# Side-chain swaps in a nanobody against a KTSC domain-containing protein

The starting design is a 119-residue nanobody (VHH) modelled against a KTSC domain-containing protein from Bacteroidota, or possibly one domain of it. All structures and effects on binding described here are computed, and none comes from a laboratory test.

Target sequence: MNFKIDNRTYEIIRATDVDRDGIGIELWDRDNQKLILEIFRHDDKKKLMFSCDKGELPLEVVERFLREFEERVGRKFQEDNWED

Starting nanobody sequence: QVKLQESGGGLVQPGESLTLSCAVSVRGSISLDLGWYRQAPGKQREMVASISSDGGTIYLDSVKGRFTVSRDNTKNTVKLQMNSLKPEDTAIYYCNARSTSGLDADRYWGQGTQVTVSS

Folding the sequences together gives this model.
Amino acid sequence: MNFKIDNRTYEIIRATDVDRDGIGIELWDRDNQKLILEIFRHDDKKKLMFSCDKGELPLEVVERFLREFEERVGRKFQEDNWED
Amino acid sequence: QVKLQESGGGLVQPGESLTLSCAVSVRGSISLDLGWYRQAPGKQREMVASISSDGGTIYLDSVKGRFTVSRDNTKNTVKLQMNSLKPEDTAIYYCNARSTSGLDADRYWGQGTQVTVSS
Repeated sequence: MNFKIDNRTYEIIRATDVDRDGIGIELWDRDNQKLILEIFRHDDKKKLMFSCDKGELPLEVVERFLREFEERVGRKFQEDNWED
Repeated sequence: QVKLQESGGGLVQPGESLTLSCAVSVRGSISLDLGWYRQAPGKQREMVASISSDGGTIYLDSVKGRFTVSRDNTKNTVKLQMNSLKPEDTAIYYCNARSTSGLDADRYWGQGTQVTVSS
């Protein structure tokens, strides 16, 4: 999902990795192809963790990122059935 | 549903080459765009190269002409040939898969492999 605010293009995507049991949502700077924010839902640890790059973002970008987290990932912890 | 395992990182001198490899493990017949990202200490993770399921490639401007991404769908691998390495290329390199079909995630990351270019 791509959107533009103040002449900057952002992308919000759902992502997972091999090291963490769960799923997250990422905010990317589309113009520079760089990761800005992440919320990761650790299903094994039952924790929600936010991480961010240093610097400032328009508040509207942050608000949209949080809405996309709620709609596309959600707070309900789940068991990961991927084995080996 | 997708697992990624990088290899091939190491310590090299400027001007040398490395080949990174990523083994892709996926259940079922799923179309994937594959790629390489990197993250230096204290910096944002950034795209380095991507290769679509049909073979189209995109590169970070600073690596064009030096790095080449390729994939082997029979072996389920993606590789990054890194030539003319510079100290600025020092980073952890992550394999990445992006699904074009409706999986539970849009993107999958590997564990990363360290590339260090000393001076």

Numbering runs sequentially along each chain and follows no antibody scheme. The nanobody lays the end of CDR3 and the following framework along a target strand: its Asp106, Arg107 and Trp109 make backbone hydrogen bonds with the stretch from target Arg14 to Val18. Salt bridges join binder Arg98, Asp106 and Arg107 to target Glu11, Arg14 and Glu26, respectively.

Binder framework residues Gln44, Arg45 and Met47 hold a second strand, target Gln33 to Leu35. Binder Tyr37, Arg107 and Trp109 gather around target Trp28, while Gln1, Lys3 and Arg27 rest against target Trp82. Each round applies its swaps to the working design, the best-ranked sequence up to that point.

## Round 1: D104Y+A105N

After D104Y+A105N, the nanobody is predicted to bind much as before. In CDR3, Asp104 gives up a backbone hydrogen bond to target Arg14, and the new tyrosine lies against Arg72 on a target helix. Asn105 only grazes the target where alanine packed on target Ala15, and binder Asp106 loses its hydrogen bonds to the Arg14 backbone. The new aromatic contact may offset these losses. Neither swap is kept.

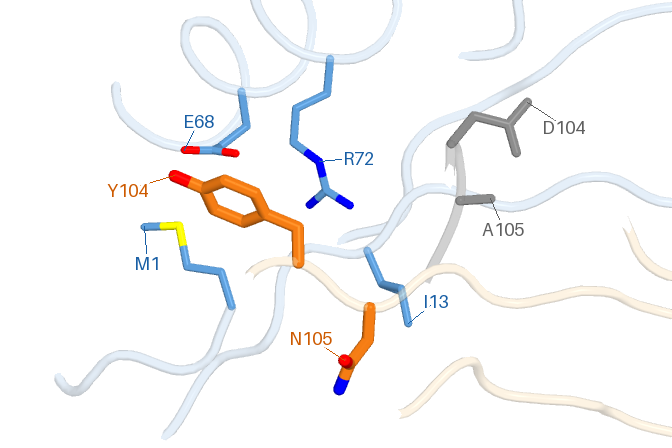
D104Y+A105N near target Ile13, Glu68 and Arg72, with the old binder laid onto the new pose; old side chains are gray, new ones orange and target residues blue. Throughout, dashed lines are the polar contacts of just the one model drawn; only those that persist from model to model count as bonds in the text.

## Round 2: A105E+Y108S

Versus the working design, the A105E+Y108S variant is predicted to be the weaker binder. The original Ala105 and Tyr108 pack on target Ala15 and Thr16, but the variant has no reliable placement from which to read contacts. Adding a charge at one packing site and removing a ring at the other could each do harm. The pair is discarded.

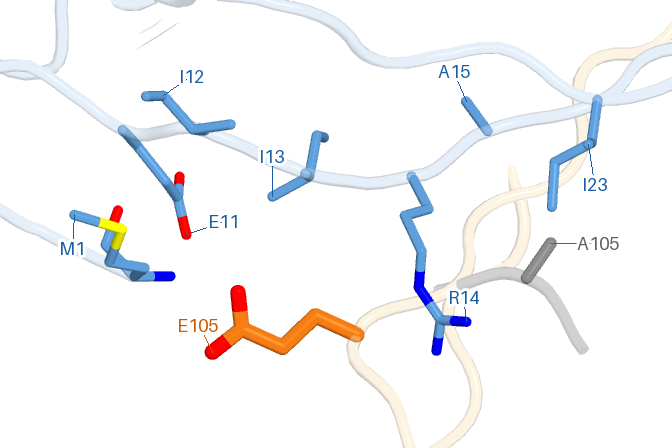
A105E near target Glu11, Ile13, Arg14 and Ala15, with the variant laid onto the earlier design's pose.

## Round 3: D104G

D104G makes the nanobody bind the target worse in the prediction, and its pose becomes uncertain. Asp104 bonds to target Arg14 through its backbone, which glycine could also do, so that contact does not explain the result. Glycine may instead make CDR3 too flexible. Asp104 stays.

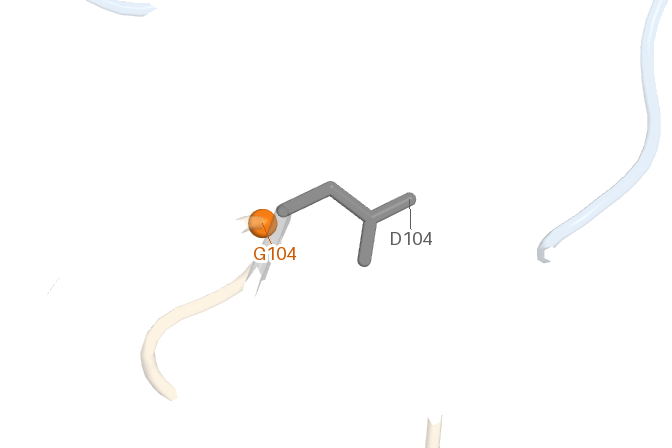
D104G, with no target residue close enough to be drawn.

## Round 4: R107I

Here R107I keeps predicted binding steady. Isoleucine preserves the backbone hydrogen bonds to target Arg14 and Thr16 and the packing on target Ile13 and Ala15. It lacks arginine's contact with target Trp28 and salt bridge to Glu26, and binder Trp109 loses its backbone bond to target Val18. The remaining interface apparently suffices in this background, but with no gain the swap is set aside.

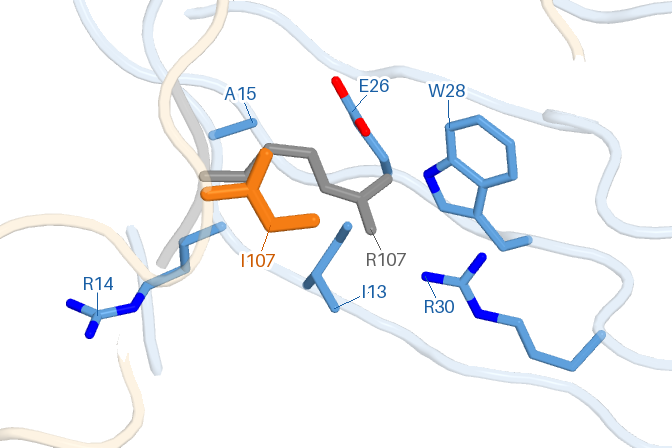
R107I among target Ile13, Ala15, Glu26, Trp28 and Arg30.

## Round 5: A105S+Y108N

After A105S+Y108N, modelled binding is about the same. Ser105 merely brushes target Ile13 instead of packing on Ala15, and Asn108 hydrogen-bonds to target Thr16, where tyrosine packed. Binder Asp104 gains a salt bridge to target Arg14 as Asp106 loses a hydrogen bond to that residue's backbone. These exchanges seem to balance, and the working design is unchanged.

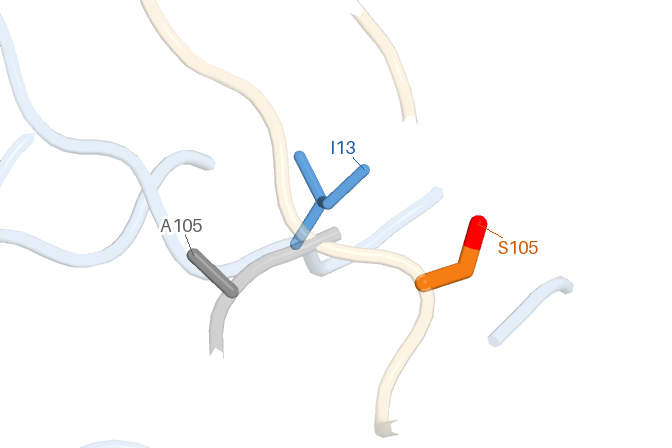
A105S beside target Ile13, with the old binder laid onto the new pose.

## Round 6: L103I

The L103I variant is expected to bind about as well as the working design. Both isomers sit at the fringe of the CDR3 interface, in only faint contact with target Arg14. Binder Asp104 loses its backbone hydrogen bond to Arg14 at no evident cost, which suggests that this bond is dispensable. Leu103 stays.

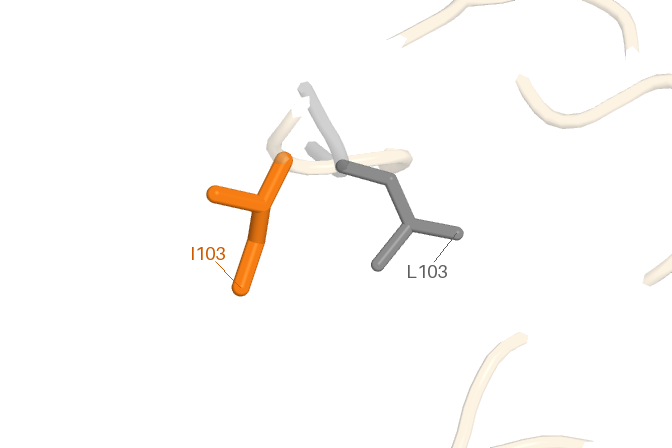
L103I, with no target residue near enough to appear.

## Round 7: R27L+R98V

R27L+R98V makes the nanobody a better predicted binder. In CDR1, Leu27 has no lasting target contact where arginine packed on target Trp82, and binder Lys3 also leaves Trp82. In CDR3, Val98 only skims target Ile13, giving up both the salt bridge to target Glu11 and a position close to the like-charged target Arg30.

Relief of that repulsion may help, but the changes are mostly lost contacts and do not readily explain the gain. Neither swap can be credited alone. Both enter the working design.

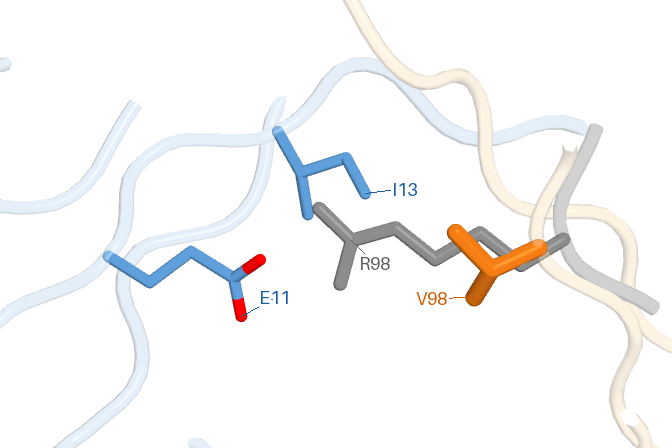
R98V beside target Glu11 and Ile13.

## Round 8: D106T+R107W

Here D106T+R107W lowers predicted binding. The nanobody shifts to a different pose, without the salt bridges from Asp106 to target Arg14 and from Arg107 to target Glu26. Thr106 packs on target Gln78, while Trp107 lies against target Thr16, Asp21 to Ile23 and Gln78, and hydrogen-bonds to Asp43 and Gln78. These contacts apparently do not make up for the lost backbone pairing at position 107. The pair is dropped.

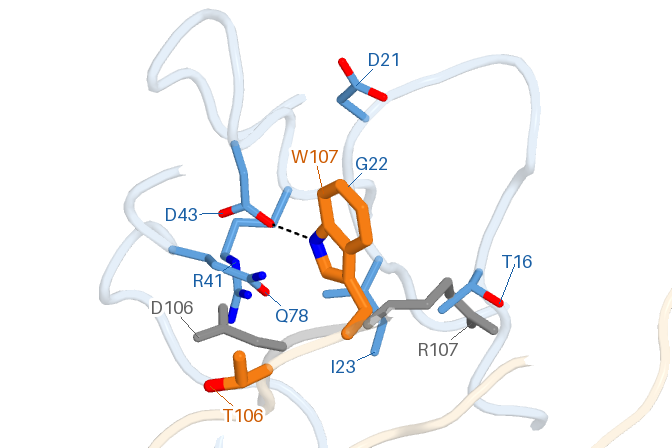
D106T+R107W near target Thr16, Ile23, Asp43 and Gln78, with the old binder laid onto the new pose.

## Round 9: D106K+R107K

After D106K+R107K, the nanobody is expected to bind more loosely. No dependable pose emerges. Lys106 reverses the charge that paired with target Arg14, and Lys107 stays positive but lacks the flat guanidinium group that can lie against target Trp28. Either could be responsible, and neither is kept.

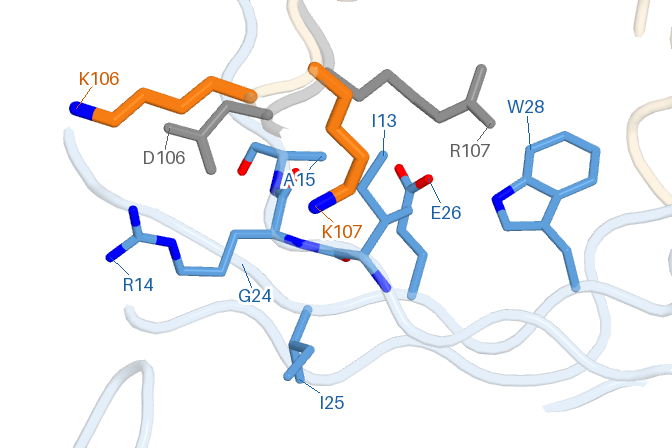
D106K+R107K near target Arg14, Glu26 and Trp28, with the variant laid onto the earlier design's pose.

## Round 10: R107E+Y108T

Versus the working design, R107E+Y108T is predicted to be a far weaker binder. Its position on the target is unresolved. In the old pose, Glu107 would bring a negative charge toward target Glu26, arginine's salt-bridge partner. Tyr108 touches target Thr16 only lightly in this background, so position 107 is the likelier cause, although the pair does not establish it. Both swaps are discarded.

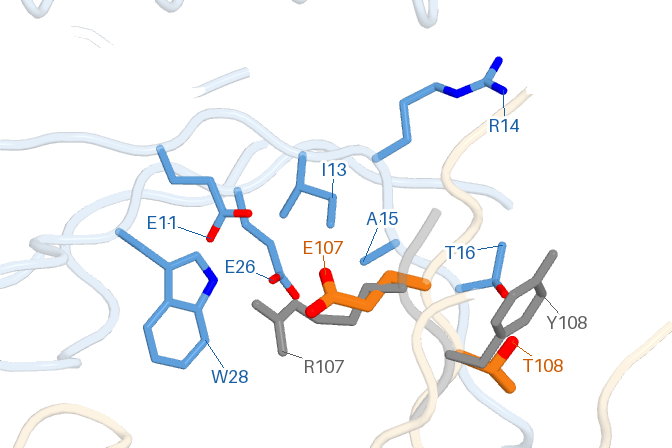
R107E+Y108T near target Thr16, Glu26 and Trp28, with the variant laid onto the earlier design's pose.

## Round 11: R107I

R107I, now combined with Leu27 and Val98, makes modelled binding far worse. The nanobody no longer docks convincingly, although the same swap is neutral in round 4. There, binder Arg98 is still available to pair with target Glu11. With that support gone, losing the contacts from Arg107 to target Glu26 and Trp28 may be too much. Arg107 stays.

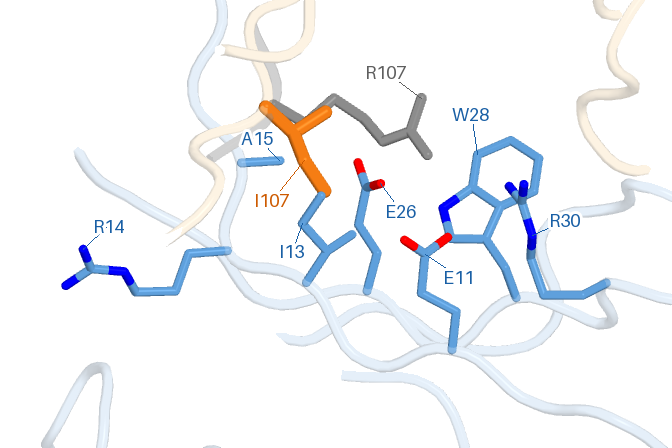
R107I near target Glu11, Ile13, Glu26 and Trp28, with the variant laid onto the earlier design's pose.

## Round 12: D106E+R107W

Here D106E+R107W reduces computed binding. The pose changes much as in round 8: Glu106 packs on target Gln78 instead of pairing with Arg14, and Trp107 settles by target Asp21 to Ile23, with hydrogen bonds to Asp43, Gln78 and Asn81. Keeping the negative charge at 106 does not prevent the shift. This suggests that tryptophan, common to both variants, fits the original site poorly or favors the other one. The pair is not kept.

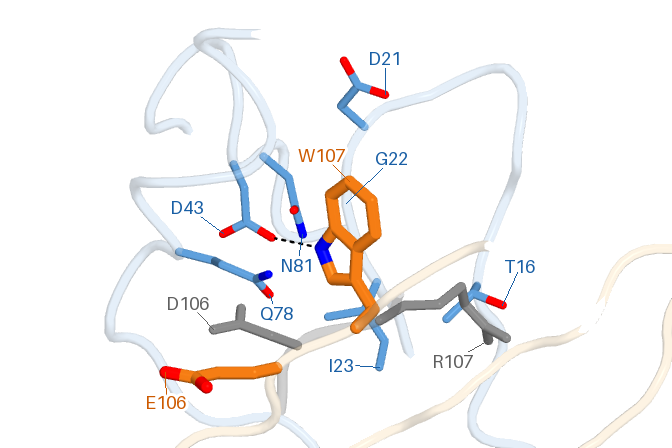
D106E+R107W near target Ile23, Asp43, Gln78 and Asn81, with the old binder laid onto the new pose.

## Round 13: A105F+R107Q

After A105F+R107Q, the nanobody is predicted to bind far more loosely. Its placement is too uncertain to assign contacts. Phenylalanine adds bulk where Ala105 just reaches target Ile13 and Arg72. Gln107 cannot form the salt bridge to target Glu26 and offers less surface to Trp28. The two effects cannot be separated, and the working design stands.

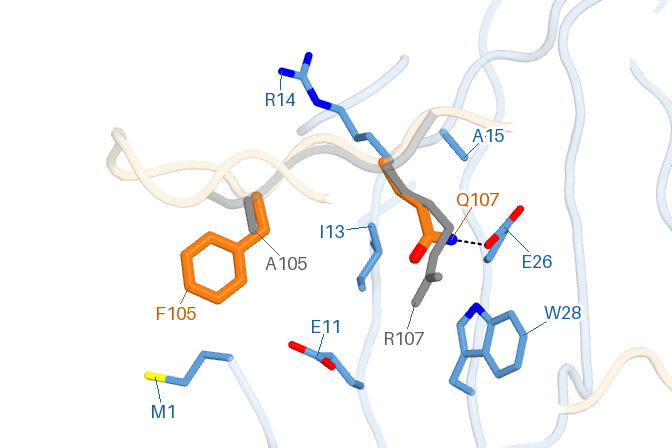
A105F+R107Q near target Ile13, Ala15, Glu26 and Trp28.

## Round 14: R107Y

Versus the working design, the R107Y variant is predicted to be the stronger binder. Tyrosine retains the packing on target Ile13, Ala15 and Trp28 and the backbone hydrogen bonds to Arg14 and Thr16. The salt bridge to target Glu26 disappears, as does a contact between binder Arg45 and Trp28.

Where arginine placed a like charge near target Arg30, however, tyrosine forms a hydrogen bond with it. A neutral ring with a polar tip plausibly suits a site that is hydrophobic along its side and charged at its rim. Tyr107 joins the working design.

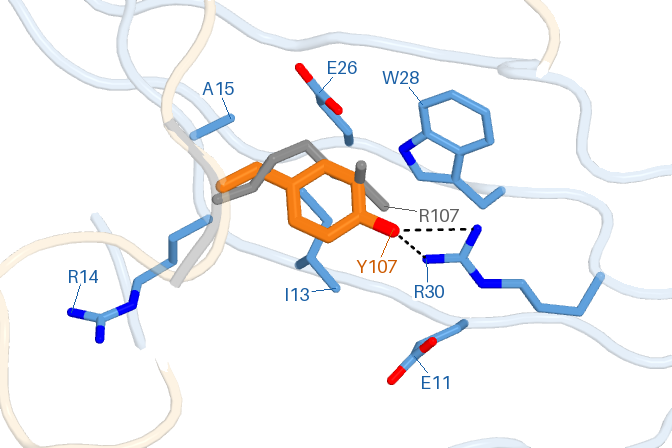
R107Y among target Ile13, Ala15, Glu26, Trp28 and Arg30.

## Round 15: A105E

A105E makes the nanobody bind the target worse, according to the prediction. Alanine's packing on target Ala15 is replaced by a carboxylate close to target Glu11. Binder Gln44 and Arg45 also lose contacts with target Lys34 and Leu35, although Arg45 regains Trp28. Repulsion from Glu11 is a plausible cause and may also contribute in round 2. Ala105 stays.

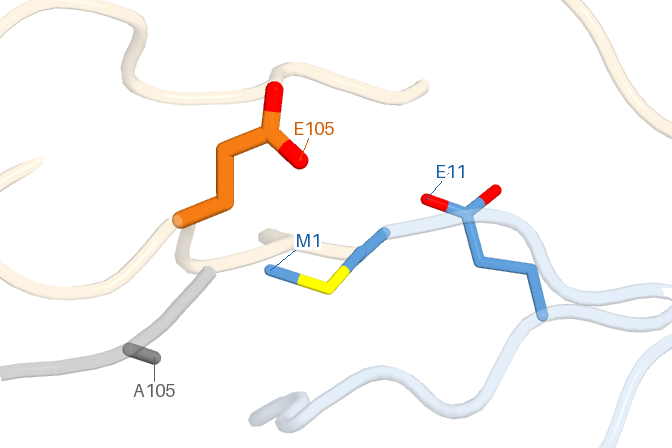
A105E near target Met1 and Glu11, with the old binder laid onto the new pose.

## Round 16: V98R

Here V98R greatly raises predicted binding. Valine has no consistent target contact, whereas the restored arginine forms a salt bridge with target Glu11, apparently outweighing its closeness to target Arg30.

The gain in round 7 may therefore have come from R27L, which is never tested alone. Alternatively, Arg98 may be more useful once position 107 no longer adds another positive charge nearby. The swap is kept.

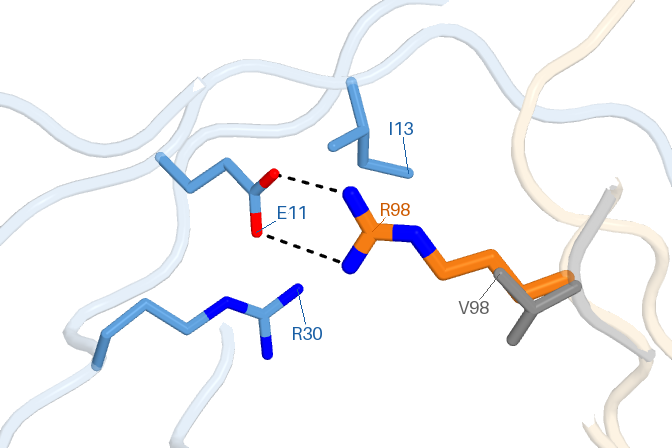
V98R beside target Glu11, Ile13 and Arg30.

## The final design: R27L+R107Y

The round 16 variant is the best overall. It differs from the start only by R27L+R107Y, has a confidently modelled interface and is predicted to bind far better.

Final nanobody sequence: QVKLQESGGGLVQPGESLTLSCAVSVLGSISLDLGWYRQAPGKQREMVASISSDGGTIYLDSVKGRFTVSRDNTKNTVKLQMNSLKPEDTAIYYCNARSTSGLDADYYWGQGTQVTVSS

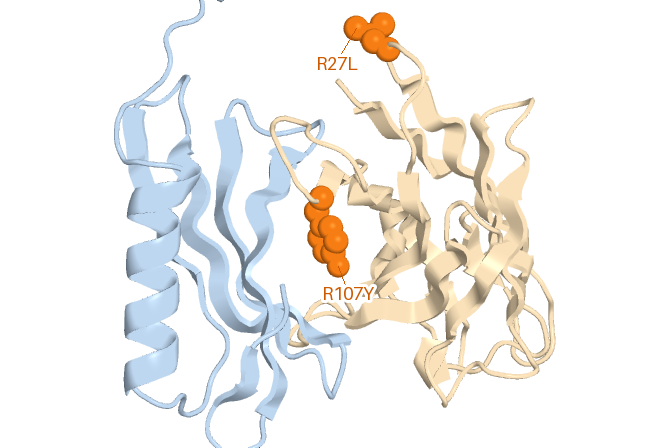
The whole final complex, with the target in pale blue, the binder in pale orange and the side chains that differ from the start as orange spheres.

## What the target wants from a binder

The predictions favor backbone pairing between binder residues 106 to 109 and the target stretch from Arg14 to Val18. Position 107 is central, and does best with tyrosine, which packs on target Ile13, Ala15 and Trp28 and hydrogen-bonds to Arg30. Alongside it, arginine at 98 is strongly preferred to valine, probably because it pairs with target Glu11. Asp106 forms salt bridges with target Arg14 and Arg72 in the final model and appears worth keeping, though it is never changed alone.

The framework supplies the rest through positions that are not varied. Binder Tyr37 and Trp109 pack on target Trp28, Trp109 hydrogen-bonds to Glu26, and binder Gln44, Arg45 and Met47 hold the target strand from Gln33 to Leu35. Contact with target Trp82 appears unnecessary, since the final design, with Leu27, does without it.

The predictions favor keeping alanine at 105 and disfavor glutamate there, as well as glycine at 104. At 107, isoleucine is tolerated only in the starting background, and tryptophan, lysine, glutamate and glutamine appear only in pairs predicted to bind more weakly.